Biochemist: One leucine on a target helix lies against three binder side chains at once, two of them phenylalanines. It belongs to a bacterial CRM domain-containing protein, and the binder is a nanobody, numbered sequentially along its chain.

The target is: MHLTQSQLRHLRGLGHKLKPVVTVAGRGLTESVIEEIDSSVAHHELMKIKLNVGDRELRDQLLEELCQRLKLRLVQRVGNTALVFRRNPQRPRVELGK

The starting nanobody is: QVQLVESGGGLVQAGGSLRLSCAASGSTSSILAMGWYRQAPGKQRDFLAVIFDGGDTIYADSVKGRFTISRDNAKNTAYLQMNSLKVEDTAVYYCAAFFDGPGDSKYWGQGTQVTVSS

Modelled complex:
Amino acid sequence: MHLTQSQLRHLRGLGHKLKPVVTVAGRGLTESVIEEIDSSVAHHELMKIKLNVGDRELRDQLLEELCQRLKLRLVQRVGNTALVFRRNPQRPRVELGK
Amino acid sequence: QVQLVESGGGLVQAGGSLRLSCAASGSTSSILAMGWYRQAPGKQRDFLAVIFDGGDTIYADSVKGRFTISRDNAKNTAYLQMNSLKVEDTAVYYCAAFFDGPGDSKYWGQGTQVTVSS
Repeated sequence: MHLTQSQLRHLRGLGHKLKPVVTVAGRGLTESVIEEIDSSVAHHELMKIKLNVGDRELRDQLLEELCQRLKLRLVQRVGNTALVFRRNPQRPRVELGK
Repeated sequence: QVQLVESGGGLVQAGGSLRLSCAASGSTSSILAMGWYRQAPGKQRDFLAVIFDGGDTIYADSVKGRFTISRDNAKNTAYLQMNSLKVEDTAVYYCAAFFDGPGDSKYWGQGTQVTVSS
């Protein structure tokens, strides 16, 4: 899904107050973690994921792979937390703005 | 506290295969993941693959389908099977081990040269 720079800025603003919904730990992208994130993002559309892995490069690889597998749009990354978005056309919840 | 020793590098013709090994010794019980990177002359170090202690793997797009990472937990050893090698795969290949913890939770091996001739 393509998001404009204005839409990304809007989503970052909405995401500022959010707390992480799912944590990915050192076991990586297990089947249960993938299922939990897929279900949660279908429900929330915009959500934070905590990447509880100490190495920054490893966190980046996990996040890139996760976004690829689940077709997530990375909105913002701060430390070990990532704000991600995926539209649910059946039940839209998040206003994208202009 | 952890020592990583790569082996298996060398000279190979394009289209050929090599298997790299990385043996970890020392305080190995807290290794979360082992990975492979490479650095070609004049380039930055590039991610290739990582395997977690539970077996999950992640690959760079550039090597998907050609490279396979595996791990023998009993030997604390990671392997990189490299098939269909190309001249552009020529680089020094580095093993990394990742630990649970804050800050600098990564150790590097010394590197092993892989040279692919046309």

Structural biologist: That is the target's Leu58. Every complex here is a computed model, and every binding outcome is a prediction from those models, not a measurement.

Biochemist: Take F52L, D56S and K106R. In the binder's CDR2, Phe52 rests on target Arg27, Gly28, Leu58 and Leu62, while Asp56 hydrogen-bonds to the target's Leu29 backbone and pairs with its Arg69. Lys106 in CDR3 forms salt bridges with target Asp55 and Glu57. Is predicted binding lower or higher?

Structural biologist: Lower, so the starting design remains the parent, the best so far. The variant has no reliable placement, and the three effects can't be separated.

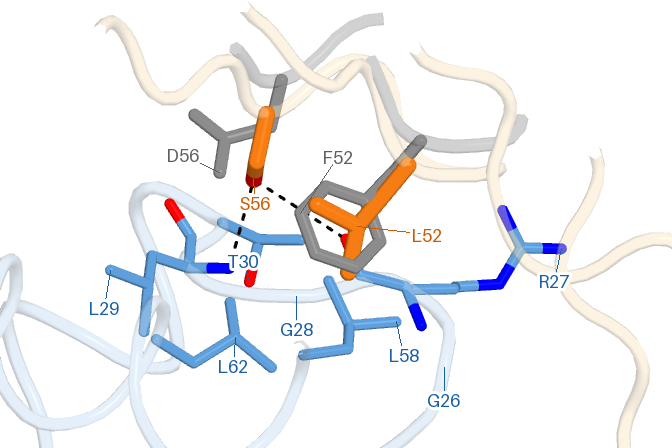
F52L and D56S near target Arg27, Leu29 and Leu58, with old side chains gray, new ones orange and target residues blue. The close-ups each come from a single predicted structure, whose polar contacts are dashed; only those that persist from model to model count as bonds in the text.

Biochemist: Binder Val50, in CDR2, touches target Leu58. Is V50W predicted to bind less well than the parent?

Structural biologist: Yes, less well. No convincing pose emerges; tryptophan may be too bulky against that helix.

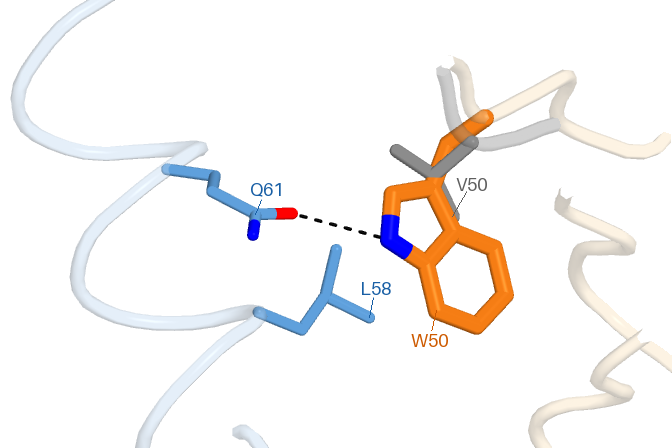
V50W with target Leu58 and Gln61.

Biochemist: Judge F52I, D56E and F98H. These alter the same two CDR2 contacts, plus CDR3's Phe98, which lies on target Asp55 and Leu58. Does modelled binding drop?

Structural biologist: Yes, steeply, and the pose is uncertain. Replacing both phenylalanines could uncover target Leu58, though the longer acid may also matter.

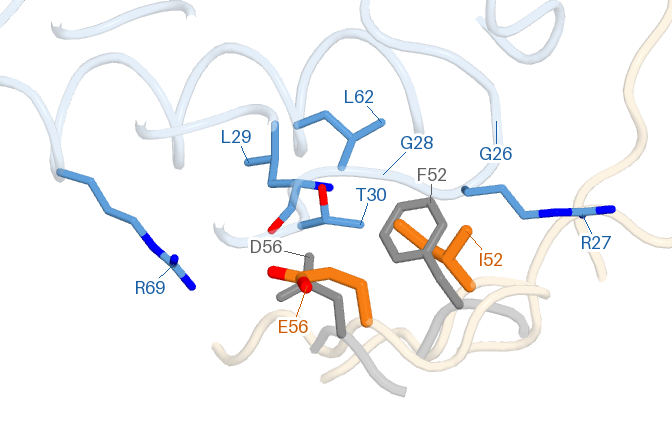
F52I and D56E near target Arg27, Leu29 and Arg69.

Biochemist: Leu32 in the binder's CDR1 sits on target Gly26. How would L32F change predicted engagement?

Structural biologist: It leaves it about the same, and the parent stays. The ring keeps Gly26 and also reaches target Leu58, but the extra contact brings no evident benefit.

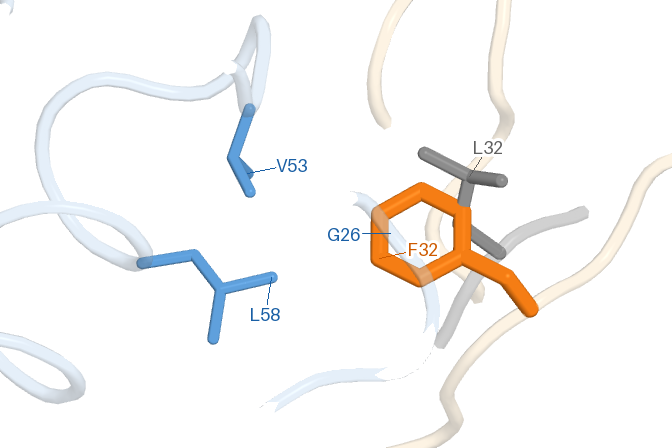
L32F with target Gly26, Val53 and Leu58.

Biochemist: L32D, F52T and I58Y change the binder's Gly26 contact, its CDR2 ring, and its Ile58, which leans on target Leu62 and Glu65. Is computed binding lower or higher?

Structural biologist: Much lower, with no dependable pose. All three nonpolar side chains acquire polar groups, which may be costly to bury.

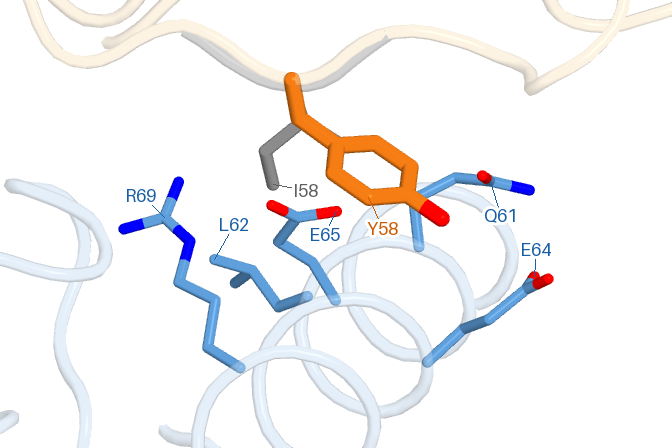
I58Y, laid onto the parent's pose, near target Leu62 and Glu65.

Biochemist: D56R alone replaces the binder's aspartate beside target Leu29 and Arg69. Does it bind less well than the parent in the model?

Structural biologist: Yes, less well. Its placement is unclear, but a long, positive side chain plausibly crowds the target's loop or repels Arg69.

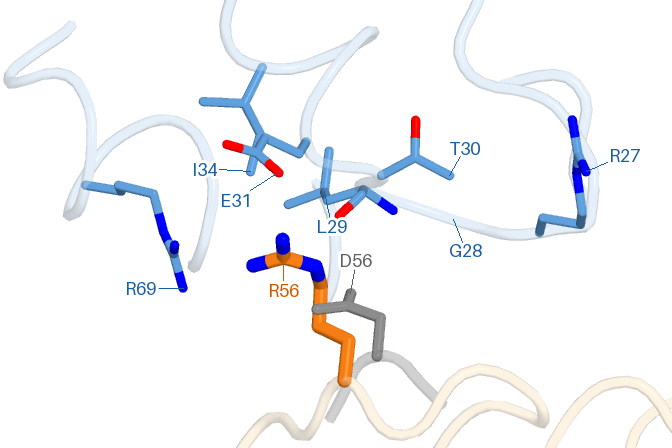
D56R near target Arg27, Leu29 and Arg69.

Biochemist: Judge F52L, F98L and G101A. Both binder rings on target Leu58 become leucines, and CDR3's Gly101, which grazes target Gly54, gains a methyl. Does predicted binding drop?

Structural biologist: Yes, sharply, without a trustworthy pose. Leucine is still hydrophobic, so ring size and flatness may matter, though the alanine could also restrict the loop.

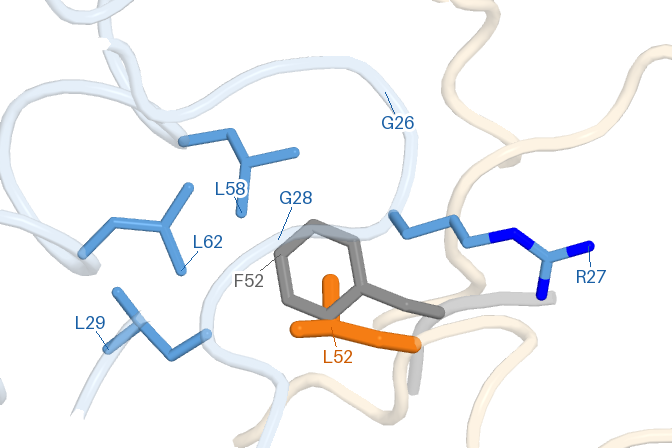
F52L near target Arg27, Gly28, Leu58 and Leu62.

Biochemist: F52Y, D56G and I58Y alter the CDR2 residues spanning target Arg27, Leu29, Leu62 and Glu65. How would they change modelled engagement?

Structural biologist: They weaken it greatly, and the model can't place the binder with confidence. The tyrosines may fit poorly or the glycine may loosen the loop.

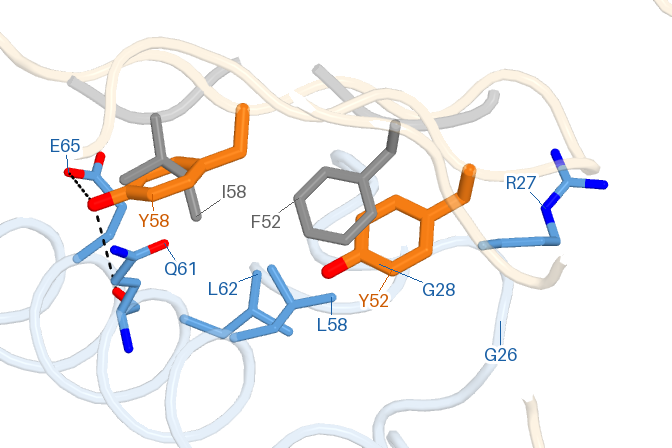
F52Y and I58Y near target Gly28, Leu62 and Glu65.

Biochemist: V50E, D56Y and I58A change the binder's contacts with target Leu58, Leu29 and Leu62, respectively. Is predicted binding lower or higher?

Structural biologist: Far lower, again with an unresolved pose. A charge against one leucine and less coverage of another could both hurt, as could the bulky tyrosine.

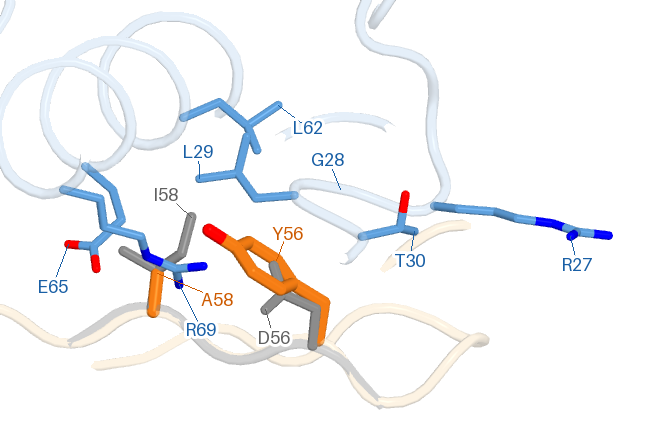
D56Y and I58A, laid onto the parent's pose, near target Leu29, Leu62 and Arg69.

Biochemist: G54S in CDR2 comes with D100E and D104P in CDR3. None of these binder positions has a steady target contact. Is the variant predicted to bind less well than the parent?

Structural biologist: No, it binds better in the model and becomes the parent. Binder Ser54 lies against target Arg27 and hydrogen-bonds to its backbone, while Glu100 brushes target Asn52, Val53 and Gly54. Pro104 makes no lasting contact, but neighboring Ser105 now hydrogen-bonds to target Asp55. The new bonds may explain the gain, and proline may stiffen CDR3, but no single edit can take credit.

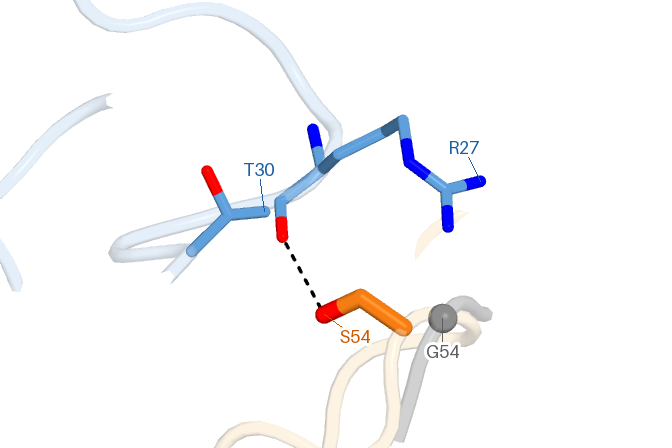
G54S with target Arg27 and Thr30.

Biochemist: Judge K106R alone, where the binder's lysine pairs with target Asp55 and Glu57. Does computed binding drop?

Structural biologist: No, it holds steady, and the parent keeps lysine. Arginine preserves both salt bridges, suggesting that either positive group suits these acids.

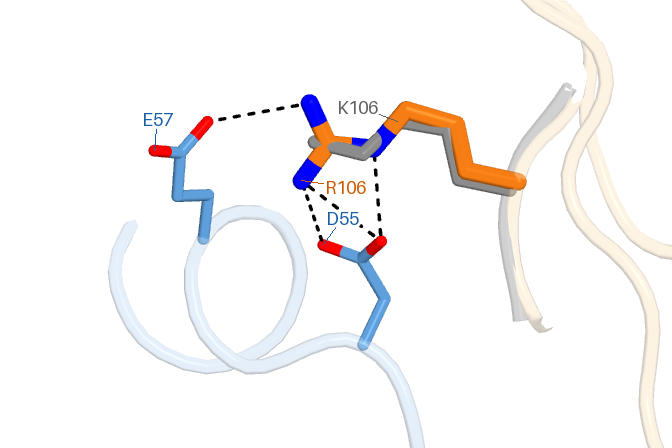
K106R with target Asp55 and Glu57.

Biochemist: D56S alone replaces the binder's aspartate that bonds to the target's Leu29 backbone and pairs with its Arg69. How would it change predicted engagement?

Structural biologist: It strengthens it, giving a new parent. Serine gives up the salt bridge but hydrogen-bonds to the backbone of both Arg27 and Leu29. A small hydroxyl seems to suit this target loop better than either aspartate or arginine. The earlier combination containing D56S may have suffered from its other edits, though its parent also differed.

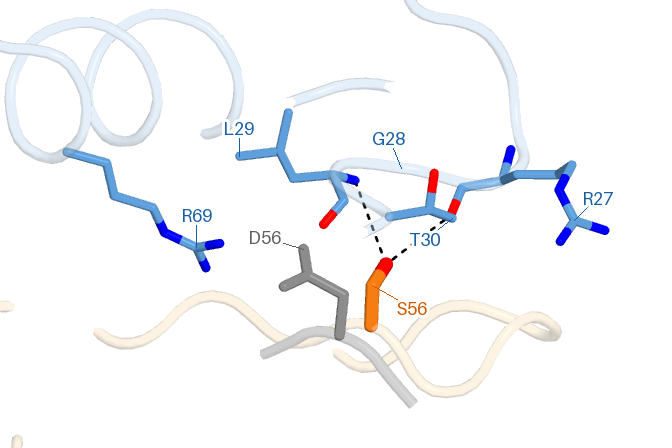
D56S with target Arg27, Leu29 and Arg69.

Biochemist: Consider L32W, A33K and F52Y. Binder Leu32 meets target Gly26, its CDR1 neighbor Ala33 just reaches target Leu58, and Phe52 spans the target's loop and helix. Is modelled binding lower or higher?

Structural biologist: Much lower, with no credible pose. All three side chains grow and one gains a charge, so crowding near the target's leucine is a reasonable guess.

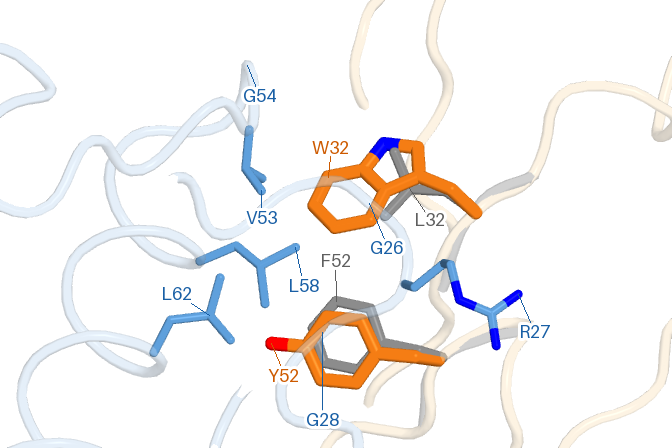
F52Y and L32W, laid onto the parent's pose, near target Gly26, Gly28 and Leu58.

Biochemist: F98Q replaces only the CDR3 ring on target Asp55 and Leu58. Is it expected to bind less well than the parent?

Structural biologist: Yes, far less well. Glutamine touches target Gly54 instead, and binder Ser105 loses its hold on target Asp55. The ring probably both covers the leucine and helps position CDR3.

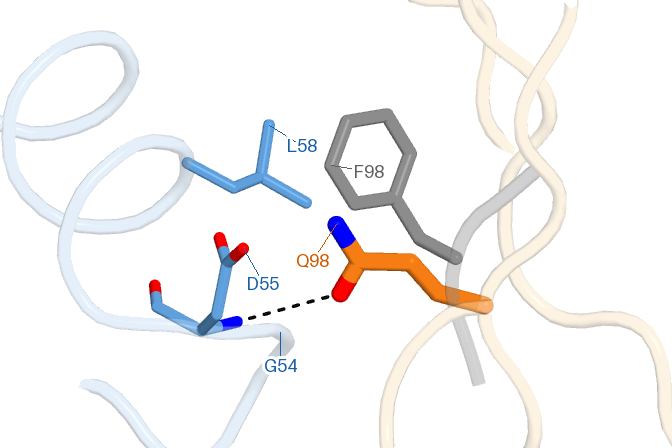
F98Q with target Gly54, Asp55 and Leu58.

Biochemist: Judge F52P, at the binder's ring on target Arg27, Gly28, Leu58 and Leu62. Does predicted binding drop?

Structural biologist: Yes, heavily. Proline keeps only Gly28. Binder Val50 leaves target Leu58, and the two CDR2 serines lose contacts with target Arg27. New contacts from binder Leu32, Ala33 and Tyr37 don't compensate. The phenyl ring likely ties the target's loop and helix together, although proline may also distort CDR2.

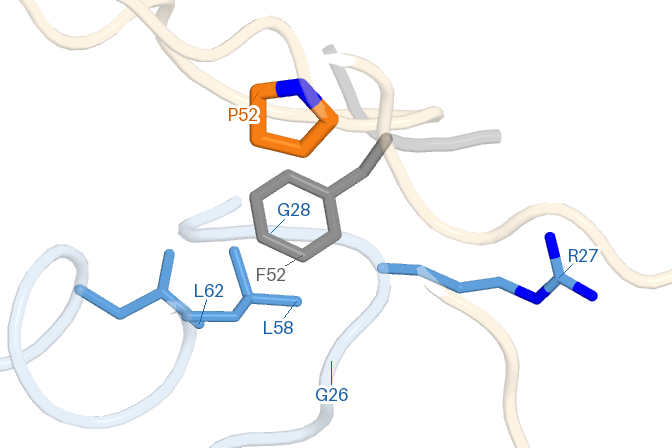
F52P with target Arg27, Gly28, Leu58 and Leu62.

Biochemist: L32I reshapes the binder's side chain on target Gly26. How would it change computed engagement?

Structural biologist: It strengthens it, and this variant becomes the parent. Isoleucine still touches just Gly26, so the contacts don't explain the gain.

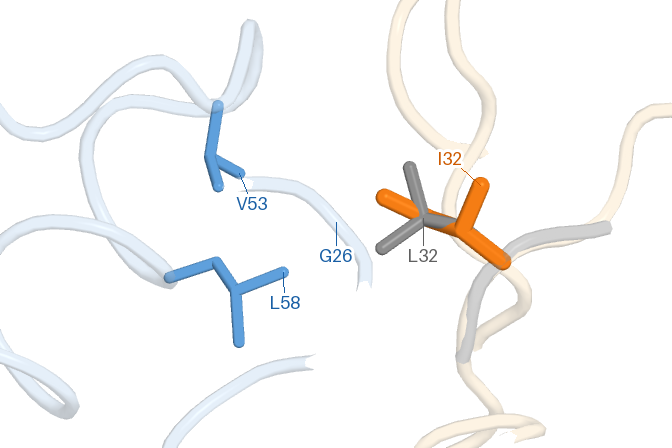
L32I with target Gly26, Val53 and Leu58.

Biochemist: On this parent, binder Lys106 still pairs with target Asp55 and Glu57. Is predicted binding lower or higher after K106R?

Structural biologist: Neither; essentially the same, so lysine stays. Arginine lies against both acids and keeps both salt bridges, again suggesting that charge matters more than shape.

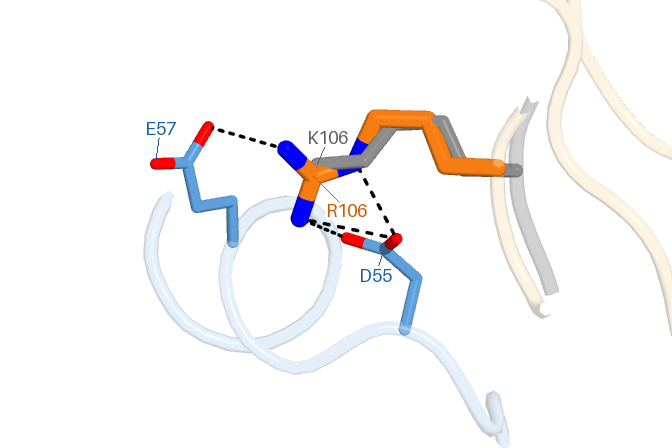
K106R beside target Asp55 and Glu57.

Biochemist: Take V50W, D53I and K106R. Binder Val50 touches target Leu58, CDR2's Asp53 has no stable contact, and Lys106 meets the two target acids. Does the variant bind less well than the parent in the model?

Structural biologist: Yes, much less well. Trp50 spreads over target Glu57, Leu58 and Gln61, Ile53 skims target Gly26, and Arg106 keeps its salt bridges. Binder Tyr37 gains a hydrogen bond to target Glu57, but binder Ile58 loses target Leu29 and Ser105 loses target Asp55. Tryptophan is the likeliest cause, given its earlier result alone, though D53I is never tested separately.

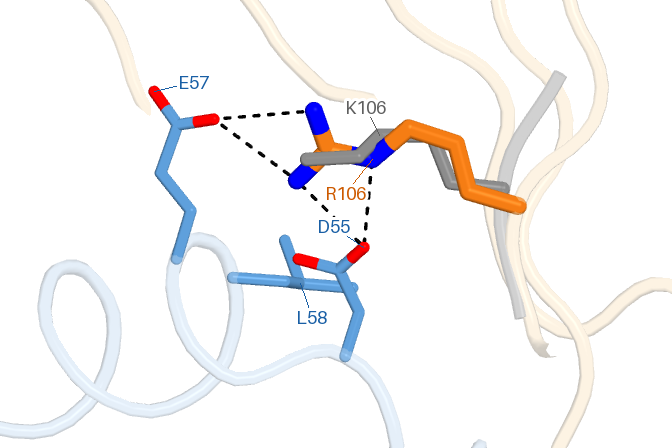
K106R with target Asp55, Glu57 and Leu58.

Biochemist: Which design is best overall?

Structural biologist: The one carrying L32I, G54S, D56S, D100E and D104P. It is predicted to bind far better than the start, with moderate confidence in its interface.

Its sequence is: QVQLVESGGGLVQAGGSLRLSCAASGSTSSIIAMGWYRQAPGKQRDFLAVIFDSGSTIYADSVKGRFTISRDNAKNTAYLQMNSLKVEDTAVYYCAAFFEGPGPSKYWGQGTQVTVSS

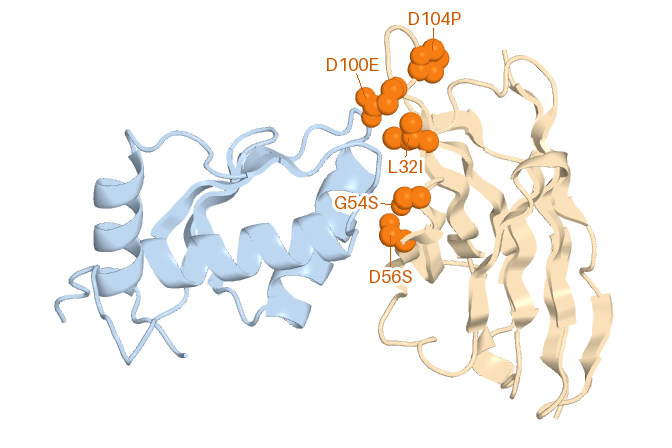
The whole final complex, with the target pale blue, the binder pale orange and the changed side chains as orange spheres.

Biochemist: So what does this target want from a binder?

Structural biologist: The predictions favor nonpolar cover for the target's Leu58 and Leu62: phenylalanines at binder positions 52 and 98, with compact Val50 and Ile58 alongside. Against the target's loop from Gly26 to Leu29, they favor isoleucine at 32 and small hydroxyls that reach the backbone, with firmer evidence for Ser56 than for Ser54.

The target's Asp55 and Glu57 suit lysine or arginine at binder position 106, with Ser105 bonding to Asp55. Binder Glu100 and Pro104 are supported only as a group with Ser54. Three other modelled contacts go untested: binder Phe47 on target Gln61, the binder's Thr57 backbone with target Arg69, and binder Lys64 with target Glu65.

The predictions argue against replacing either central phenylalanine, putting tryptophan at binder position 50 or arginine at 56, and assuming that an extra contact or salt bridge means a better design.